User: The target is a Rieske 2Fe-2S domain-containing protein from Acidobacteriota.

Target sequence: MPCERRTFLQVAACFTLSAAALGLNAADTAALPITEGDGQQSGNEVRYPIPPSDGVTIDRKVQVIIVRYQSHLYAFNLACPHENNVLKWLPKDGRFQCTKHDSQYTPVGVYTSGRATRNMDRLGVRRDGDTLVVELDKFYQSDKNSAGWAAAVVAL

Starting minibinder: SRAREYAIIDAFYTGFLAKYGDEFSYDENQKTNRKIIEAAKKVRSPEELQRLKAALDKGPDAFIAELDKIIAAQ

The predicted pose of the binder on its target:
Amino acid sequence: MPCERRTFLQVAACFTLSAAALGLNAADTAALPITEGDGQQSGNEVRYPIPPSDGVTIDRKVQVIIVRYQSHLYAFNLACPHENNVLKWLPKDGRFQCTKHDSQYTPVGVYTSGRATRNMDRLGVRRDGDTLVVELDKFYQSDKNSAGWAAAVVAL
Amino acid sequence: SRAREYAIIDAFYTGFLAKYGDEFSYDENQKTNRKIIEAAKKVRSPEELQRLKAALDKGPDAFIAELDKIIAAQ
């Protein structure tokens, strides 16, 4: 299965992370600008052009966050797992943060601190040519389906 | 900066969940995540990251032992 192989390759490709972590100076979070998204919804699917570079896209109409990070694509629910407050991206800090209780998350939605009890909720994603398809009916909560959550990624 | 910590957390926790997440309860996986978060603050060398990656490939017990080693280092 492509998702399972990509998951193992993500672990095996700690080389990519190791190179970034080893050579880290400052290039880190400044490379993730934020843009507004305006996806084309059809049924339970929303379609976006694949971002040409790393960044965060927020589509408030359908309440979707898209992240391109290190040649991988993720989609998240805009609602924070704690009390469904709105998440914001802090470009200078390189993290997501809940506006009410300051729960904090990495660029790929991993919980790091605060009152939330799980990671940011991921949506199903697949690539269709030059389009990213976000599958609104495939909703993954890390405390209910950790493997599905981890596999909700498109490698570019 | 925190970007380095987040990159370490992202890679290792995503990798851990993919390989082993179904072998443990949610609470046990969160204990491992808390160790990853703490280790990410303390990693000082590329050698530590390489050992942690190798330990992840070996199994969950080896991975957790390597995390504990990094956390305990001063």

Reply: All structures and outcomes here are a model's predictions, plausible but untested by experiment.

User: What happens with glutamate in place of the binder's Thr14, which grazes the target's Val108, Arg122 and Ala150?

Reply: The candidate ranks far worse, and the starting design stays. The model cannot place it with confidence. A negative charge may be unwelcome beside those nonpolar residues, despite the nearby arginine.

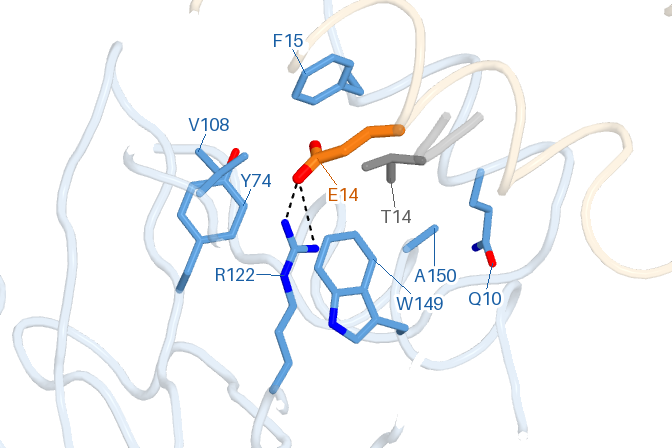
Glutamate in place of Thr14 near the target's Val108, Arg122 and Ala150, with the old side chain gray, the new one orange and target residues blue. Throughout, dashed lines are the polar contacts of just the one model drawn; the text counts only contacts that most of the models share.

User: And asparagine in place of Asp10, which hydrogen-bonds to the target's Thr106 and lies against it and Val108?

Reply: This is predicted to bind worse and is dropped. No reliable pose emerges, so a poor fit of the amide beside Thr106 is only a guess.

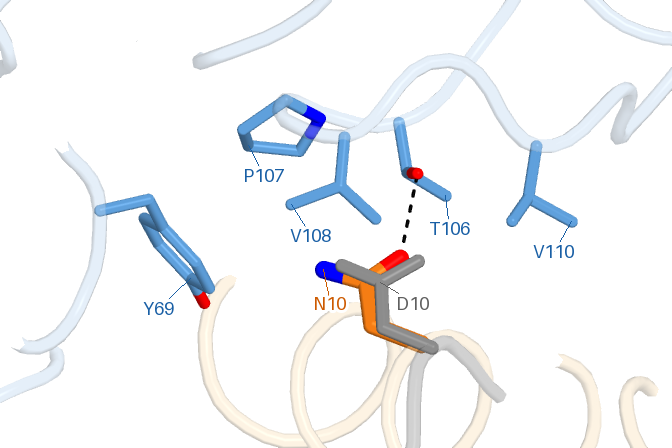
Asparagine in place of Asp10, near the target's Thr106 and Val108.

User: What about glutamate in place of Pro46, in the third helix, which brushes the target's Leu22?

Reply: The ranking hardly moves, so proline stays. Glutamate only skims the target's Leu22 and Gly23, probably too lightly to matter here. Elsewhere, the binder's Tyr26 picks up the target's Arg118.

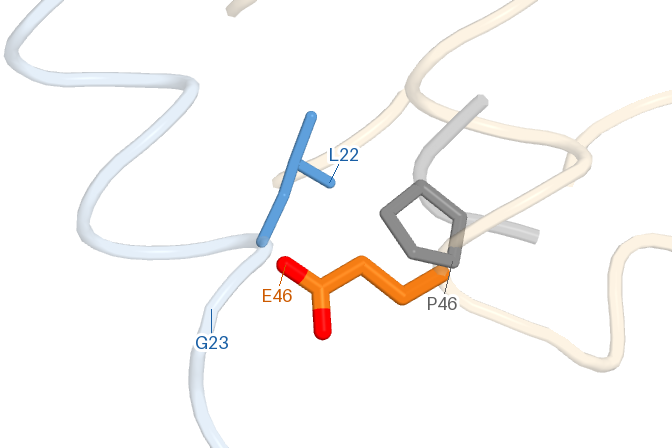
Glutamate in place of Pro46, beside the target's Leu22 and Gly23.

User: Suppose serine goes in place of Asp10, the residue touching the target's Thr106 and Val108.

Reply: That is expected to enhance affinity greatly, making this the best design so far. Serine keeps the Thr106 hydrogen bond and the Val108 contact, while the binder's Thr14 settles against the target's Ala150. Since neutral asparagine fares poorly, small size probably matters more than losing the charge.

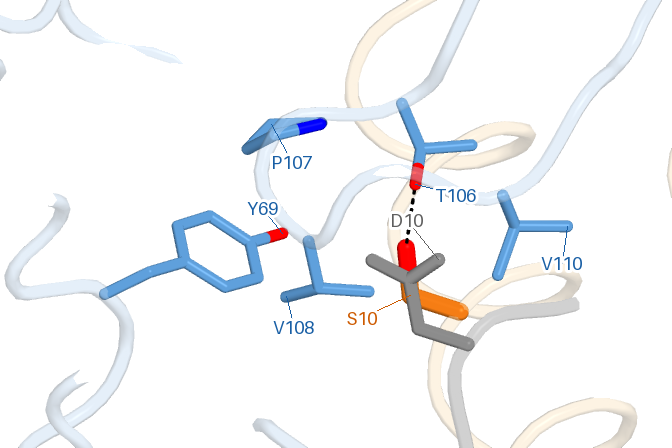
Serine in place of Asp10, near the target's Thr106 and Val108.

User: How about threonine in place of Tyr6? The tyrosine covers the target's Gly94, Arg95, Thr106, Pro107 and Thr112, and hydrogen-bonds to Arg95.

Reply: It ranks far lower, with no dependable pose, and Tyr6 is kept. Threonine presumably gives up the ring's broad contact without offering Arg95 anything in return.

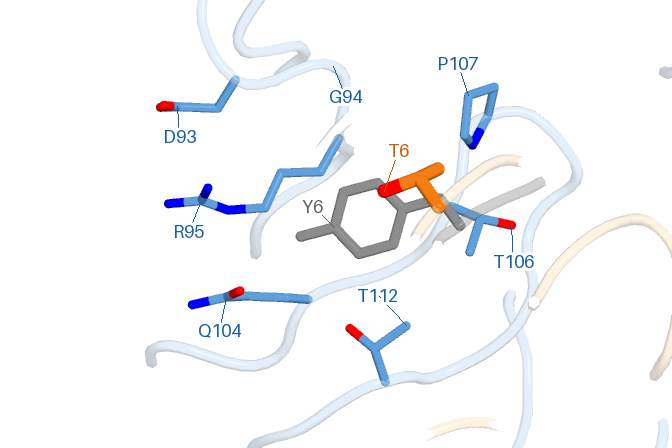
Threonine in place of Tyr6, near the target's Gly94, Arg95, Thr106 and Pro107.

User: With Ser10 present, Pro46 rests against the target's Leu22. What does glutamate in its place do now?

Reply: This time it is inferior by the score and is discarded. Glutamate scarcely reaches Leu22, and the binder loses contacts from Ala7 and Ile8 to the target's Ala21, and from Lys53 to the target's Phe15. Proline seems to have more packing to lose in this design.

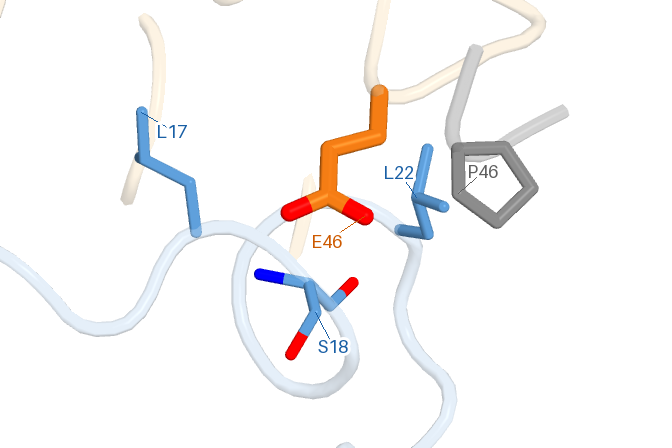
Glutamate in place of Pro46, near the target's Leu17, Ser18 and Leu22.

User: What of phenylalanine in place of the binder's Leu17, which sits against the target's Ser146 and Trp149?

Reply: The mutation is expected to reduce affinity, so leucine remains. The ring keeps Ser146 but loses Trp149, and the binder shifts. Its Tyr13 gains the target's Trp149 and Asn119, but contacts with the target's Ala21 and Gly23 disappear. The rigid ring may fit less well than leucine.

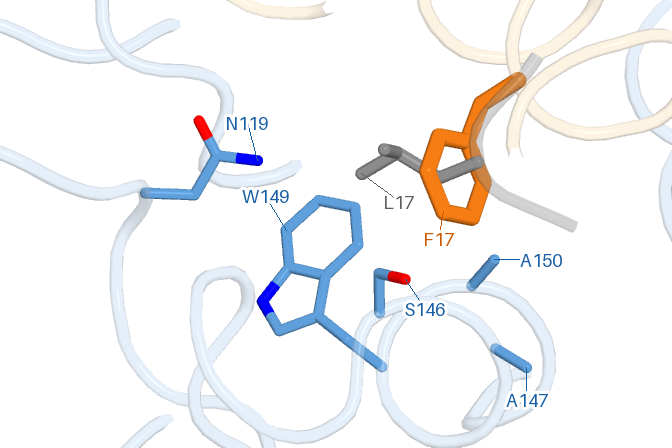
Phenylalanine in place of Leu17, near the target's Ser146 and Trp149.

User: And tyrosine in place of Thr14, which now leans on the target's Ala150?

Reply: It ranks worse and is set aside. Tyrosine reaches the target's Phe15, Arg122 and Trp149, hydrogen-bonding to Arg122. However, the binder moves, losing the target's Ala21 and the contact between its own Ile9 and the target's Val110. Making room for the ring probably costs more than it brings.

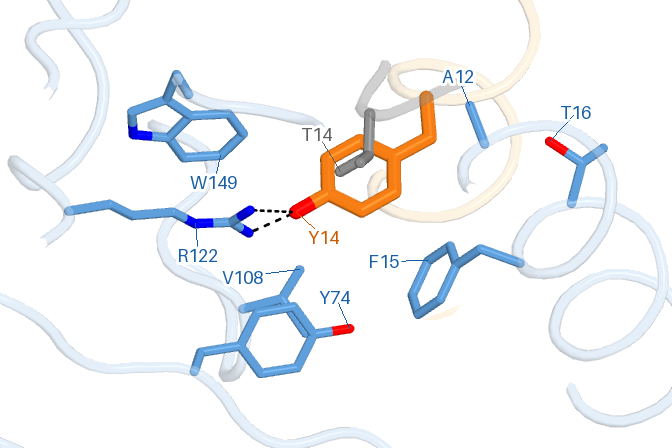
Tyrosine in place of Thr14, near the target's Phe15, Arg122 and Trp149.

User: What about asparagine in place of Lys53, which lies on the target's Phe15?

Reply: Predicted binding is about the same, and Lys53 stays. In a shifted pose, asparagine merely grazes the target's Leu17 and Ala19, and the contacts with its Ala21 lapse. Neither those nor the lysine's packing appears essential.

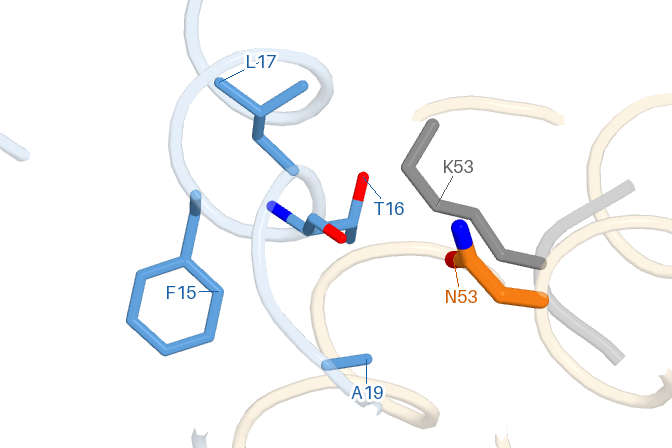
Asparagine in place of Lys53, near the target's Phe15, Leu17 and Ala19.

User: Consider aspartate in place of Tyr6, whose ring spans the target's patch around Arg95 and Pro107.

Reply: The candidate ranks level with the best design so far, which keeps its tyrosine. Aspartate touches Arg95 and Thr106 and forms a salt bridge with Arg95, which the binder's Arg2 now also contacts. The charge pairing plausibly offsets the lost ring, as threonine cannot.

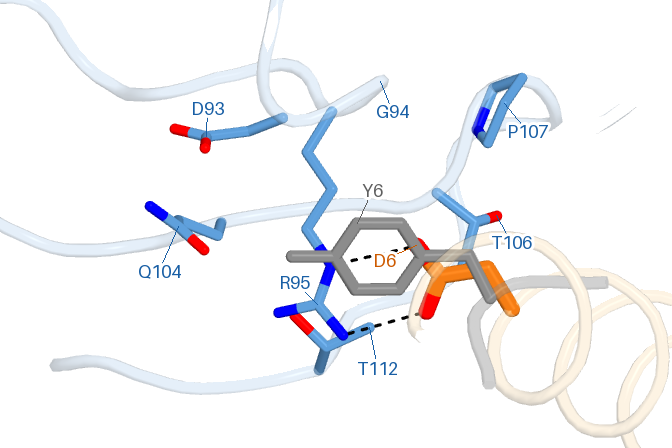
Aspartate in place of Tyr6, near the target's Arg95 and Thr106.

User: How does tryptophan fare in place of Leu49, which contacts the target's Ala21 and Leu22?

Reply: No real change in affinity is expected, so it is not adopted. Tryptophan lies on the target's Ala19 and Leu22, and the binder's Pro46 gains the target's Leu24, while Ala21 is left behind. This looks like an even trade of nonpolar contacts.

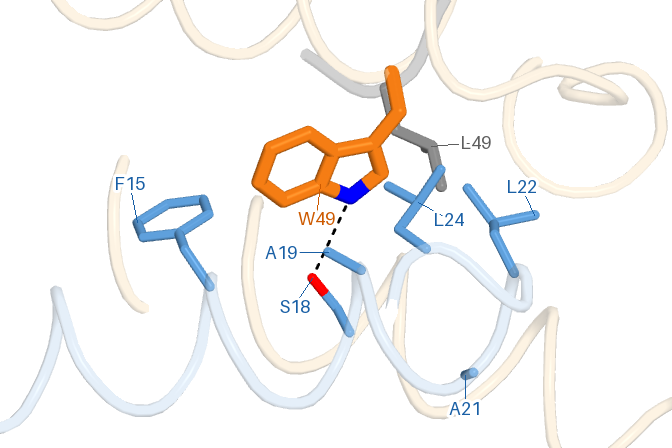
Tryptophan in place of Leu49, near the target's Ala19, Ala21 and Leu22.

User: And arginine in place of Ile37, in the second helix, where it meets the target's Thr112?

Reply: The two rank alike, and isoleucine is retained. Arginine still touches Thr112 and adds a hydrogen bond to its backbone. The binder's Tyr6 loses its bond to the target's Arg95, however, which may cancel the gain.

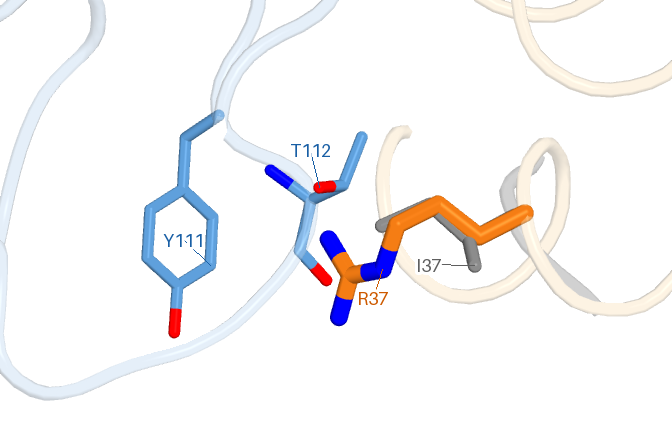
Arginine in place of Ile37, beside the target's Tyr111 and Thr112.

User: What about asparagine in place of Phe12, which packs against the target's Phe15 and Leu17?

Reply: By the score it is neither superior nor inferior, so Phe12 stays. Asparagine just brushes the target's Leu22, which the binder's Ala11 now contacts, while packing with the target's Phe15 and Ala21 is lost. This nonpolar stretch seems to accept several arrangements.

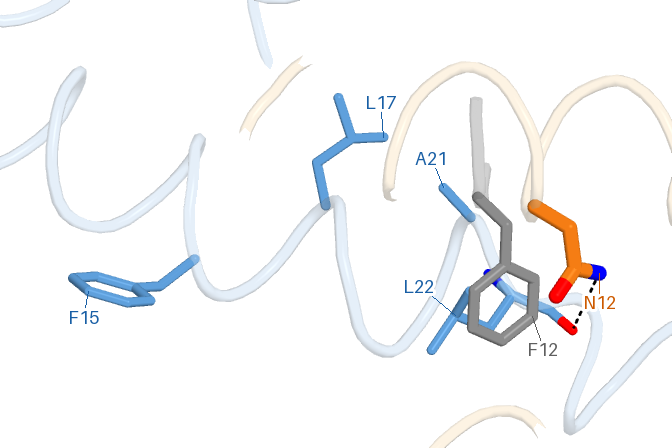
Asparagine in place of Phe12, near the target's Phe15, Leu17 and Leu22.

User: What happens with proline in place of Thr14, the first-helix residue against the target's Ala150?

Reply: It is predicted to bind better and becomes the best design so far. The pose shifts, and proline nestles against the target's Val110 and Trp149. The binder's Arg4 gains the target's Leu24, while the Ala21 contacts go. Proline usually strains a helix, but its compact, nonpolar ring may suit a spot where glutamate and tyrosine do poorly.

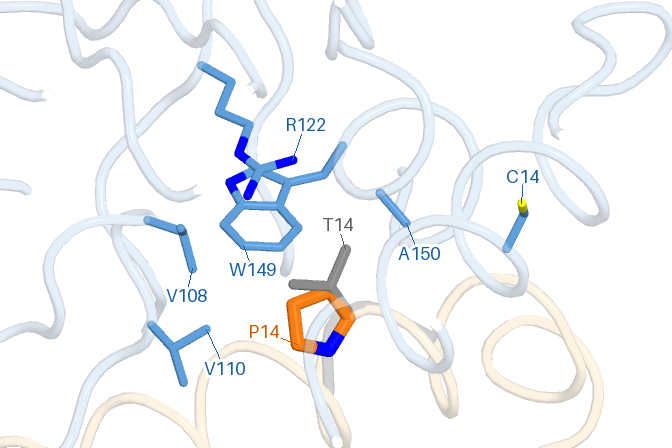
Proline in place of Thr14, near the target's Val110, Trp149 and Ala150.

User: And tryptophan in place of Asn33, which hydrogen-bonds to the backbone of the target's Tyr111?

Reply: Predicted affinity falls sharply, so asparagine is kept. The model finds no convincing pose. Tryptophan likely cannot reproduce that bond and may crowd the target's loop.

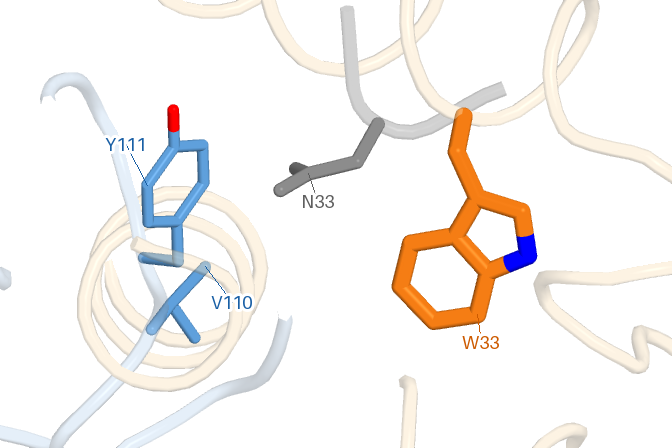
Tryptophan in place of Asn33, overlaid on the earlier design's pose beside the target's Val110 and Tyr111.

User: What about lysine in place of Tyr26? The tyrosine hydrogen-bonds to the backbone of the target's Thr117 and Arg118, and packs against both, along with Ser142 and Asp143.

Reply: This candidate ranks far lower and is rejected. Its placement is uncertain, but flexible lysine probably cannot replace a flat ring that both fills the site and positions a hydroxyl for backbone bonding.

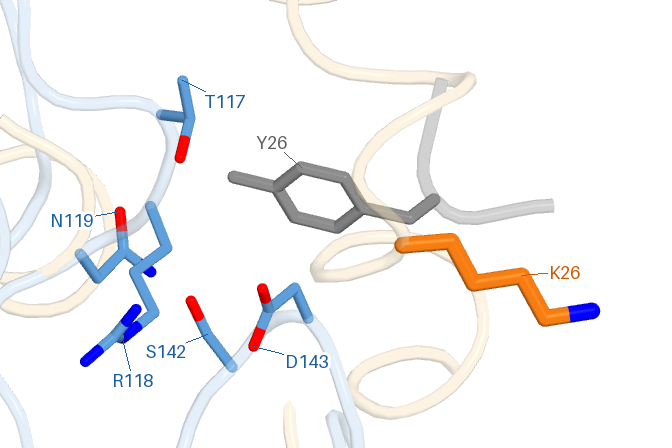
Lysine in place of Tyr26, overlaid on the earlier design's pose near the target's Thr117, Arg118, Ser142 and Asp143.

User: Which design is best overall?

Reply: The one with serine in place of Asp10 and proline in place of Thr14. It ranks far higher than the start, and its interface is confidently predicted.

Final sequence: SRAREYAIISAFYPGFLAKYGDEFSYDENQKTNRKIIEAAKKVRSPEELQRLKAALDKGPDAFIAELDKIIAAQ

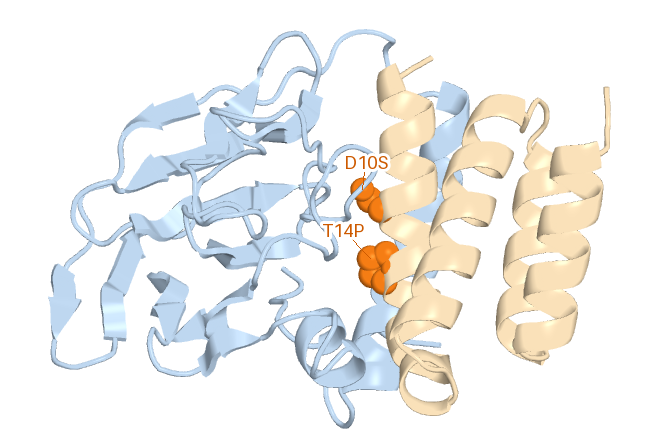
The whole final complex, with the target pale blue, the binder pale orange and the side chains that differ from the start as orange spheres.

User: So what does this target want from a binder?

Reply: In the binder's first helix, the predictions favor a small hydrogen-bonding residue at 10, facing the target's Thr106; a compact nonpolar one at 14, against Val110 and Trp149; and leucine at 17, also against Trp149. Position 6 suits either tyrosine covering the patch around the target's Arg95 or aspartate pairing with that arginine. In the second helix, they favor keeping Tyr26 and Asn33, which bond to the target's backbone, though each is tested against only one substitute.

Binder positions 12, 37, 49 and 53 tolerate the mutations tried, without gain. The predictions argue against threonine at 6, aspartate or asparagine at 10, glutamate or tyrosine at 14, phenylalanine at 17, lysine at 26, tryptophan at 33 and, once Ser10 is present, glutamate at 46.